# Mutating a Minibinder Against an Anti-Sigma Factor Antagonist

The target is an anti-sigma factor antagonist from Actinomycetota.

Target sequence: MKRACDANITLVTADKHLRIDLRTEQDRVVLALHGELDLVGAPLLQSEIESAPVEAAPLIVLDLEDLQFIDSSGLRVILSTHERARERGQGFALTRGSHQVQRLLSIAGVSGHLQILGSPDELLAPGQKG

Starting binder sequence: QIELDDGLLHLFRKYFKGKHYYFFFDLKEFNFLLRIYDEDGNIISTAPLSDEEFNEFIASFREEQ

Predicted starting complex, target first:
């Protein structure tokens, strides 16, 4: 049974997996990821991405600053989200994350396909969507 | 209609034991895909990869460091 907390930031678990803090701004939605984006965390992120505030935003930003770990399950969610955003005419961007996360994205060949921001509030140049 | 070649996002490639391994993300099926070529450039196989299989390849590349 769902609880009536849909208007607030969704917290999945704070003990050892993924916690997602969502904030909606005028020109974007920012999802700040804390913990591990793995087999357990990836479905949680997918669920948040499918929420109405995220689907309605002109730009989706995943803030990886506090992400401790990511694997192929997380990469698949990121890449599928990128393609779905492109299809909807939404922008999609990440922040860099830790050195460990950046290195994984680079080794997996993912970072070259994605817009990377220096901070979650960085402005995008006109015409650089998708 | 164009099939896998139009909907594939190239991620990286690796040369190993005389073969070229090309890793893609399939933008239509949302899965990872491996295509293997021989030294002459002929396709030996094309098959999707599970998340776990892809993860194993990524882990092996980190060990080469």
């Amino acid at each position: 049974m769902k609880r009536a907390c849909d208007a607030n930031i969704t917290l999945v678990t704070a003990d050892k997996h993924l916690r997602i803090d969502l904030r909606t701004e005028q020109d974007r939605v920012v999802l700040a990821l804390h913990g591990e984006l793995d087999l357990v965390g990836a479905p949680l992120l997918q669920s948040e991405i499918e929420s109405a505030p995220v689907e309605a935003a002109p730009l989706i930003v995943l803030d990886l600053e506090d992400l401790q770990f990511i694997d192929s399950s997380g990469l698949r969610v990121i890449l599928s989200t990128h393609e779905r955003a492109r299809e909807r005419g939404q922008g999609f961007a990440l922040t860099r994350g830790s050195h460990q996360v950046q290195r994984l994205l680079s080794i997996a060949g993912v970072s070259g396909h994605l817009q990377i921001l220096g901070s979650p509030d960085e402005l995008l140049a006109p015409g650089q969507k998708g | 209609q164009i099939e896998l070649d139009d909907g594939l996002l190239h991620l990286f490639r690796k040369y190993f034991k005389g073969k070229h391994y090309y890793f893609f993300f399939d933008l239509k099926e949302f899965n990872f895909l491996l295509r293997i070529y021989d030294e002459d450039g002929n396709i030996i196989s094309t098959a999707p990869l599970s998340d776990e299989e892809f993860n194993e390849f990524i882990a092996s590349f980190r060990e080469e460091q």

Nothing here has been assayed; every structure and every effect on binding is a model's prediction.

## Candidate 1

The binder receives Phe12→Trp and Phe30→Leu. Phe12, on strand 1, rests against target Ala108, while Phe30, on strand 3, covers the target's helical Ser80, Glu83 and Arg84. The prediction flags a large loss of affinity, so the starting sequence remains the working design. No reliable bound arrangement emerges. Either phenylalanine may be hard to replace, but the pair cannot show which.

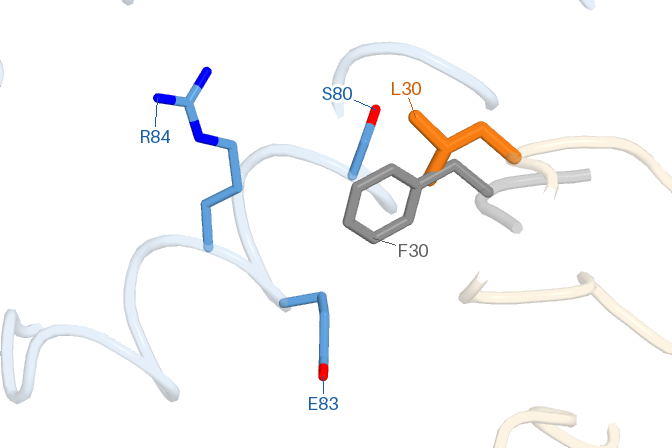
Phe30→Leu, with the old side chain in gray, the new one in orange, and target Ser80, Glu83 and Arg84 in blue. Only one of the repeated predictions is pictured each time, with dashes for its possible hydrogen bonds; only those that persist from model to model count as bonds in the text.

## Candidate 2

Leu11→Arg and Phe30→Asp add charges to the binder. Leu11, on strand 1, lies against target Gly109. In the model, the pair seems to hurt binding badly and is discarded. The binder cannot be placed with confidence, perhaps because charged groups are costly to bury where nonpolar ones sat.

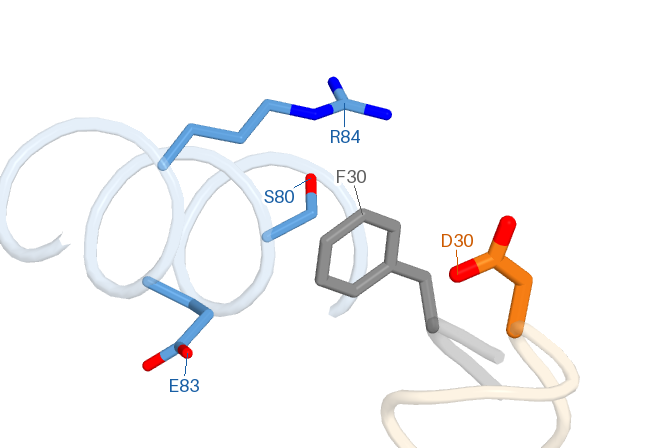
Phe30→Asp, overlaid on the working design's pose, beside target Ser80, Glu83 and Arg84.

## Candidate 3

Leu9→Phe, Leu11→Gly and Phe12→Ile alter strand 1 residues that touch target His113, Gly109 and Ala108, respectively. Following these mutations, the complex is predicted to be far less stable, and none is kept. Its geometry is uncertain. Glycine removes a side chain and tends to destabilize strands, which may contribute.

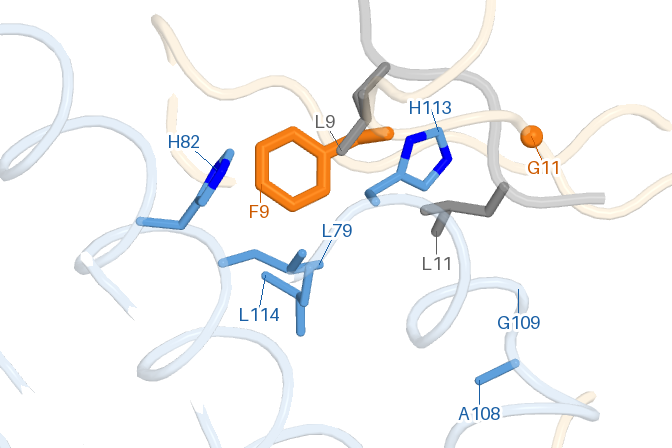
Leu9→Phe and Leu11→Gly, overlaid on the working design's pose, near target Ala108, Gly109 and His113.

## Candidate 4

Leu11→Thr accompanies Leu27→Gly and Phe61→Val. Binder Leu27 reaches target Glu83 from a loop, and Phe61, on the binder's helix, meets target Ile107. The variant's predicted affinity appears far below that of the working design, which stands. No dependable complex is available to inspect, although each mutation removes nonpolar surface, a plausible cost.

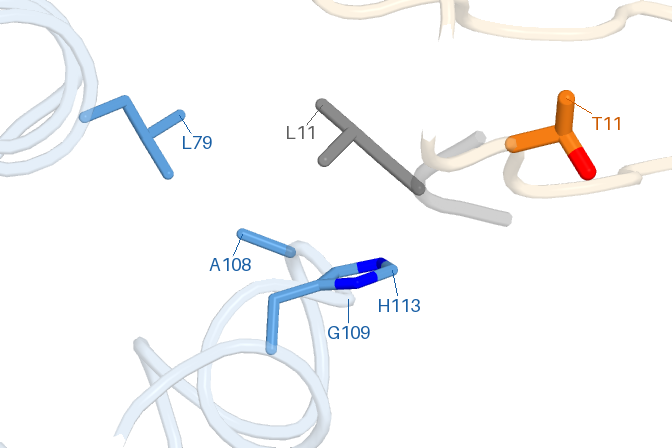
Leu11→Thr, overlaid on the working design's pose, near target Leu79, Ala108, Gly109 and His113.

## Candidate 5

The mutations are Leu9→Val, Phe54→Thr and Gln65→Leu. The binder's helical Phe54 contacts target Ser72 and Ala108, and its terminal Gln65 hydrogen-bonds to target Arg103. Computed binding is much weaker, and the set is dropped. The model finds no convincing placement; smaller side chains and the removal of a polar group could both matter.

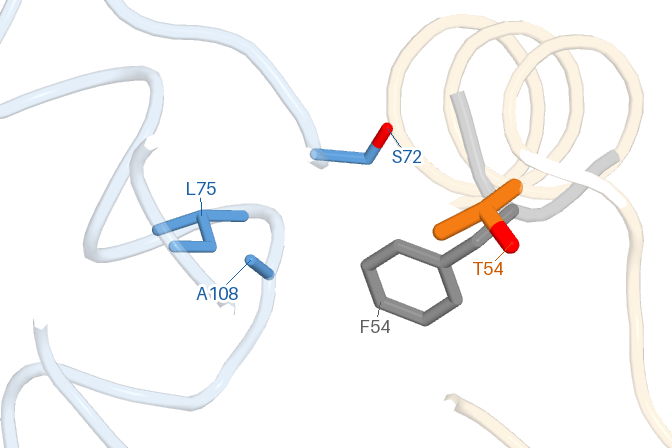
Phe54→Thr beside target Ser72, Leu75 and Ala108.

## Candidate 6

Leu11→Met and Phe30→Met put flexible nonpolar chains opposite target Gly109 and the target helix bearing Ser80. Relative to the working design, this is predicted to be a far poorer binder and is set aside. Its bound position is unresolved. Hydrophobicity alone is apparently insufficient at one or both sites.

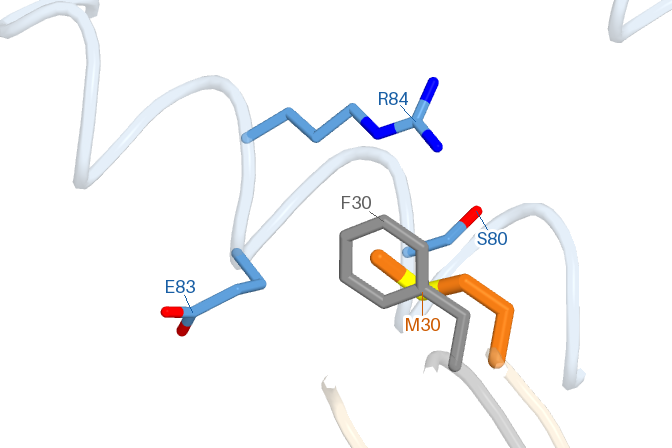
Phe30→Met beside target Ser80, Glu83 and Arg84.

## Candidate 7

Phe30→Trp alone enlarges the ring lying across target Ser80, Glu83 and Arg84. The model flags a severe loss of affinity, so Phe30 stays. Without a trustworthy complex, the cause must be inferred: tryptophan is also aromatic, but its larger ring may not fit this site.

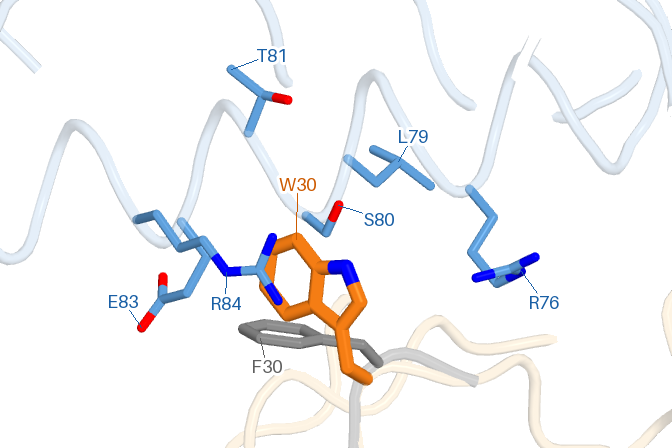
Phe30→Trp, overlaid on the working design's pose, with target residues including Ser80, Glu83 and Arg84.

## Candidate 8

Phe12→Gly removes the ring beside target Ala108, and Phe25→Leu shrinks a strand 2 residue touching target Arg76, Leu79 and Ser80. The pair seems to hurt modelled binding greatly and is rejected. No clear binding mode remains, possibly because two separate patches lose aromatic cover at once.

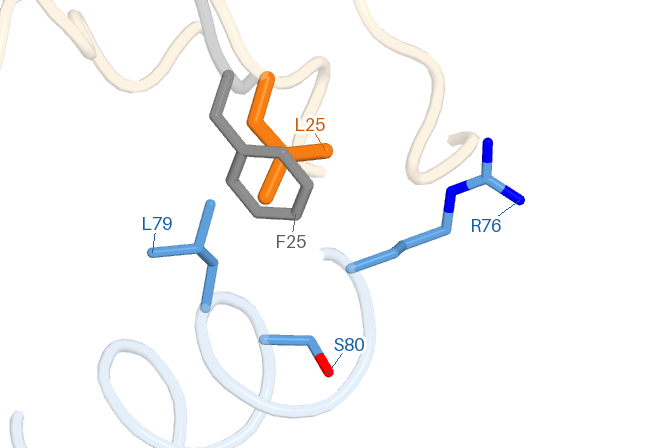
Phe25→Leu beside target Arg76, Leu79 and Ser80.

## Candidate 9

Asp51→Glu, Phe54→Tyr and Asn55→Asp change binder helix residues clustered around target Ser72. Asp51 also touches target Ser73 and forms a salt bridge with target Arg76. Following these mutations, the predicted complex is less stable, and the working design is unchanged.

Glu51 keeps the salt bridge, and new hydrogen bonds run from Glu51 to target Ser73, Tyr54 to the backbone of target Ala108, and Asp55 to target Ser72. However, Asp55 sits near the like-charged target Asp71. Packing is also lost between binder position 51 and target Arg76, Phe25 and target Ser80, and Phe32 and target Leu75. Repulsion and looser packing may outweigh the added bonds.

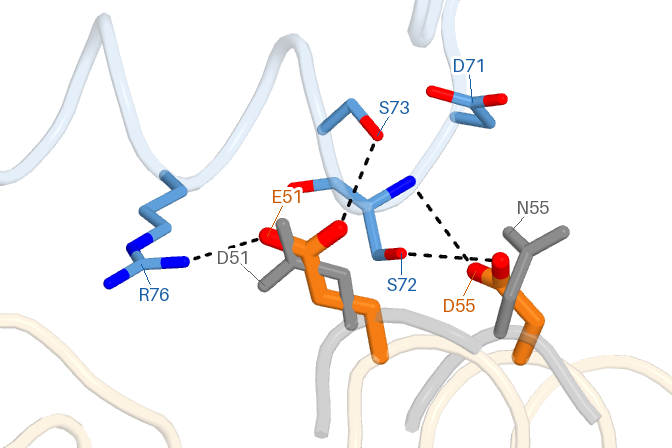
Asp51→Glu and Asn55→Asp beside target Asp71, Ser72, Ser73 and Arg76.

## Candidate 10

Phe32→Trp enlarges a strand 3 residue that contacts target Ser72, Leu75 and Arg76. The variant's predicted affinity appears higher, and it becomes the working design.

Trp32 retains those contacts and reaches target Leu79. Elsewhere, binder Arg62 settles against target Ile107, while binder Asp51 loses its packing against target Arg76. The broader ring probably covers more of the nonpolar patch formed by the two leucines. The same substitution fares badly at position 30, so the value of added bulk depends on the site.

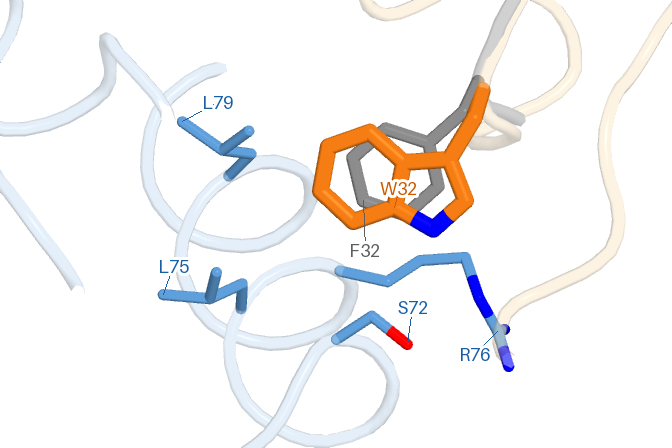
Phe32→Trp beside target Ser72, Leu75, Arg76 and Leu79.

## Candidate 11

Ile2→Pro changes a loop residue with no persistent target contact, and Arg62→Ala shortens the helix residue now against target Ile107. Computed binding is tighter, and both mutations are carried forward.

Pro2 likewise makes no lasting contact, and Ala62 only grazes target Arg103 and Ile107, so the contacts do not explain the gain. Removing a positive charge near target Arg103 might help, as might stiffening the loop.

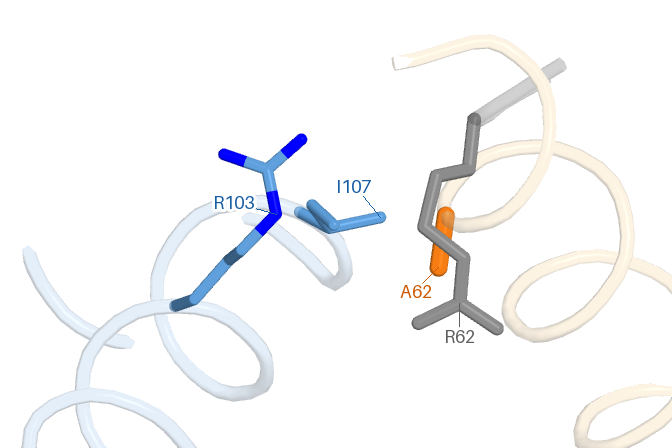
Arg62→Ala beside target Arg103 and Ile107.

## Candidate 12

Phe30→Glu substitutes an acid for the ring over target Ser80, Glu83 and Arg84. Relative to the working design, the result is a poorer predicted binder and is not kept.

Glu30 still touches target Ser80 and forms a salt bridge with Arg84, but gives up the packing against Glu83 and Arg84. The charge pair apparently cannot replace the ring's flat surface, and the target's nearby Glu83 may disfavor an acid.

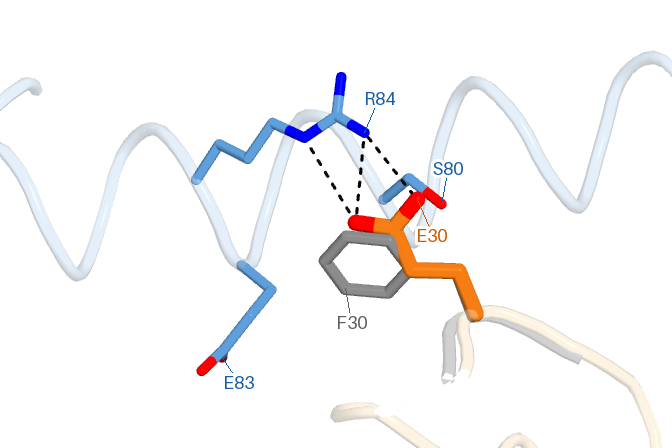
Phe30→Glu beside target Ser80, Glu83 and Arg84.

## Candidate 13

Trp32→Pro and Phe54→Met replace two binder rings next to target Ser72, the first of which also spans target Leu75, Arg76 and Leu79. The prediction flags a steep affinity loss, and both rings are retained. The variant has no credible docked position. Proline probably disturbs strand 3 besides removing the indole, though its effect is not isolated.

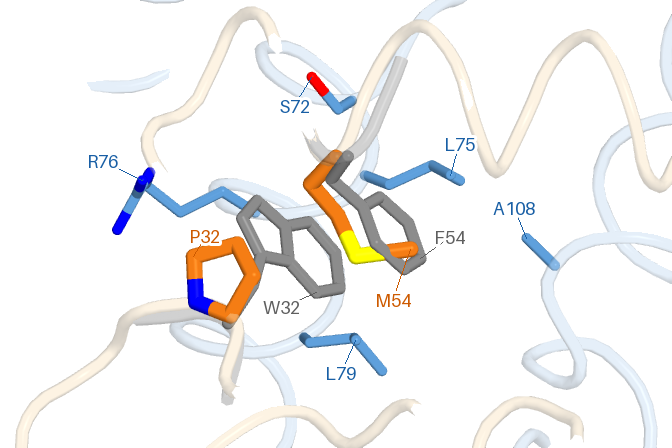
Trp32→Pro and Phe54→Met, overlaid on the working design's pose, near target Ser72, Leu75, Arg76, Leu79 and Ala108.

## Candidate 14

Thr46→Glu on strand 4 joins Ser60→Ile and Phe61→His on the helix. Thr46 and Ser60 have no regular target contact, and Phe61 by now only brushes target Ile107. The set seems to help modelled binding and enters the working design.

His61 and Ala62 both sit against target Ile107, while Glu46 and Ile60 remain uninvolved. The end of the helix may seat more closely, but no single mutation can be credited.

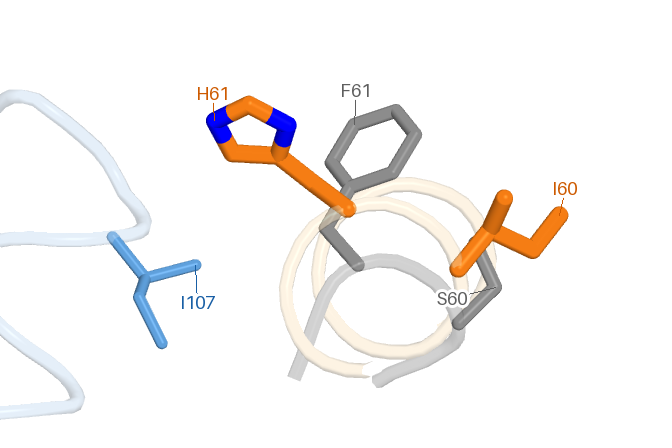
Phe61→His and Ser60→Ile, shown with target Ile107.

## Candidate 15

Tyr22→Lys changes a strand 2 residue that makes no sustained contact with the target. Following this mutation, the complex is predicted to be much less stable, so Tyr22 stays. The binder's placement becomes uncertain, which direct contacts cannot explain. The tyrosine may support the binder's own fold.

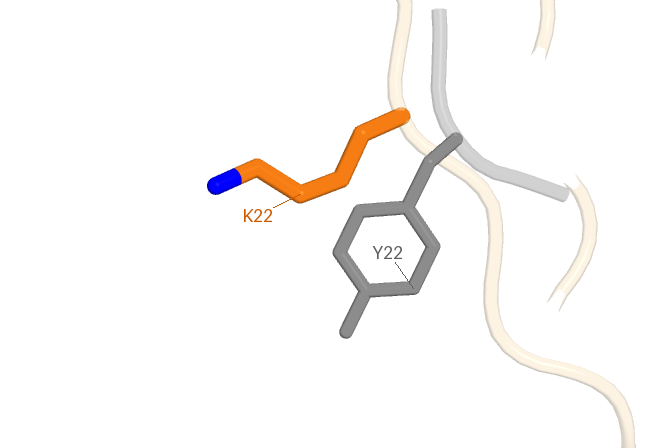
Tyr22→Lys, overlaid on the working design's pose, with no target residue close enough to draw.

## Candidate 16

His10→Pro, Phe12→Thr and Phe30→Glu come together. On strand 1, His10 makes a backbone hydrogen bond to target His113 and Phe12 touches target Ala108; Phe30 now also has a backbone hydrogen bond to target Arg76. Predicted affinity appears far lower than that of the working design, which is retained.

Both bonds survive. Pro10 packs against target His113, Thr12 adds a backbone bond to target Ala108, and Glu30 again trades packing for a salt bridge to target Arg84. Meanwhile, binder Leu11, Phe25 and Ala62 lose their packing against target Gly109, Ser80 and Ile107, respectively, suggesting a looser fit throughout.

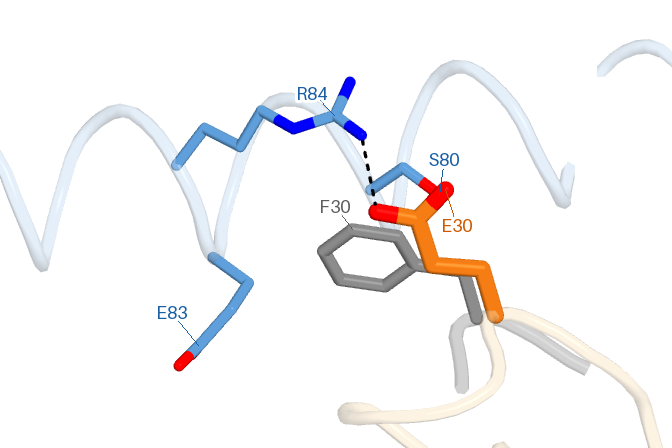
Phe30→Glu with target Ser80, Glu83 and Arg84.

## Candidate 17

Phe12→His and Phe30→Gln put polar groups at the packing sites on target Ala108 and around target Ser80, while Gln65→Trp enlarges a residue that only skims target Arg103 and Ile107. Computed binding is much weaker, and the mutations are discarded.

Trp65 lies against both target residues and makes a backbone hydrogen bond to Arg103, and binder Ile58 gains target Leu104. Yet His12 merely grazes target Ile107, Gln30 keeps only its backbone bond, and binder Phe25, Asp51 and Ala62 each lose packing. Gains at the terminus probably cannot offset these losses.

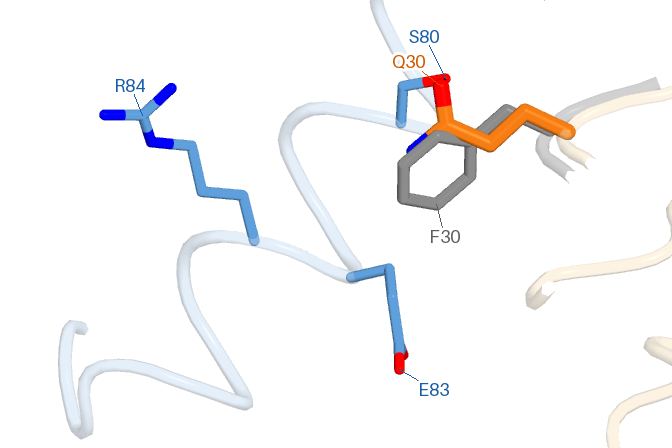
Phe30→Gln beside target Ser80, Glu83 and Arg84.

## The resulting design

Candidate 14 is the best overall and is predicted to bind far better than the starting design. It carries Ile2→Pro, Phe32→Trp, Thr46→Glu, Ser60→Ile, Phe61→His and Arg62→Ala.

Final sequence: QPELDDGLLHLFRKYFKGKHYYFFFDLKEFNWLLRIYDEDGNIISEAPLSDEEFNEFIAIHAEEQ

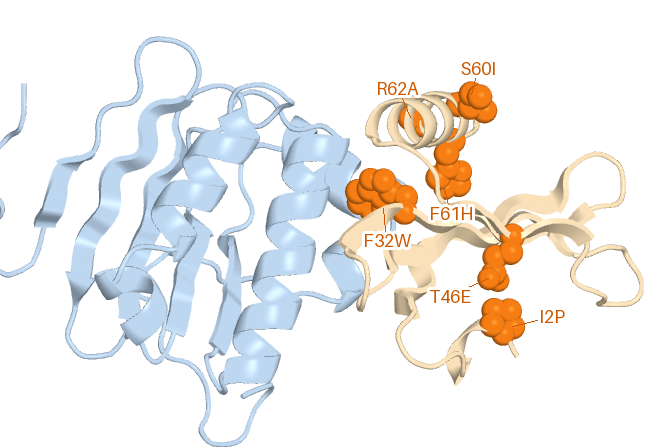
The whole final complex, with the target in pale blue, the binder in pale orange, and side chains that differ from the start as orange spheres.

The predictions favor an aromatic face of binder Phe25, Phe30 and Trp32 against the target helix running from Ser72 to Arg84. Single mutations give the clearest guidance: tryptophan at position 32, and phenylalanine over tryptophan or glutamate at position 30.

Other preferences rest on combined mutations and are less certain. They favor nonpolar Leu9, Leu11 and Phe12 along target His113, Gly109 and Ala108, with His10 supplying a backbone bond. On the binder's helix, they favor acidic Asp51 by target Arg76, aromatic Phe54 and neutral Asn55 by target Ser72, and His61 and small Ala62 against target Ile107. The unchanged Ile58 covers target Ala108.

The predictions discourage trading rings for polar contacts, placing an acid near target Asp71, introducing glycine or proline into interface strands, and assuming that a residue outside the interface, such as binder Tyr22, is free to change.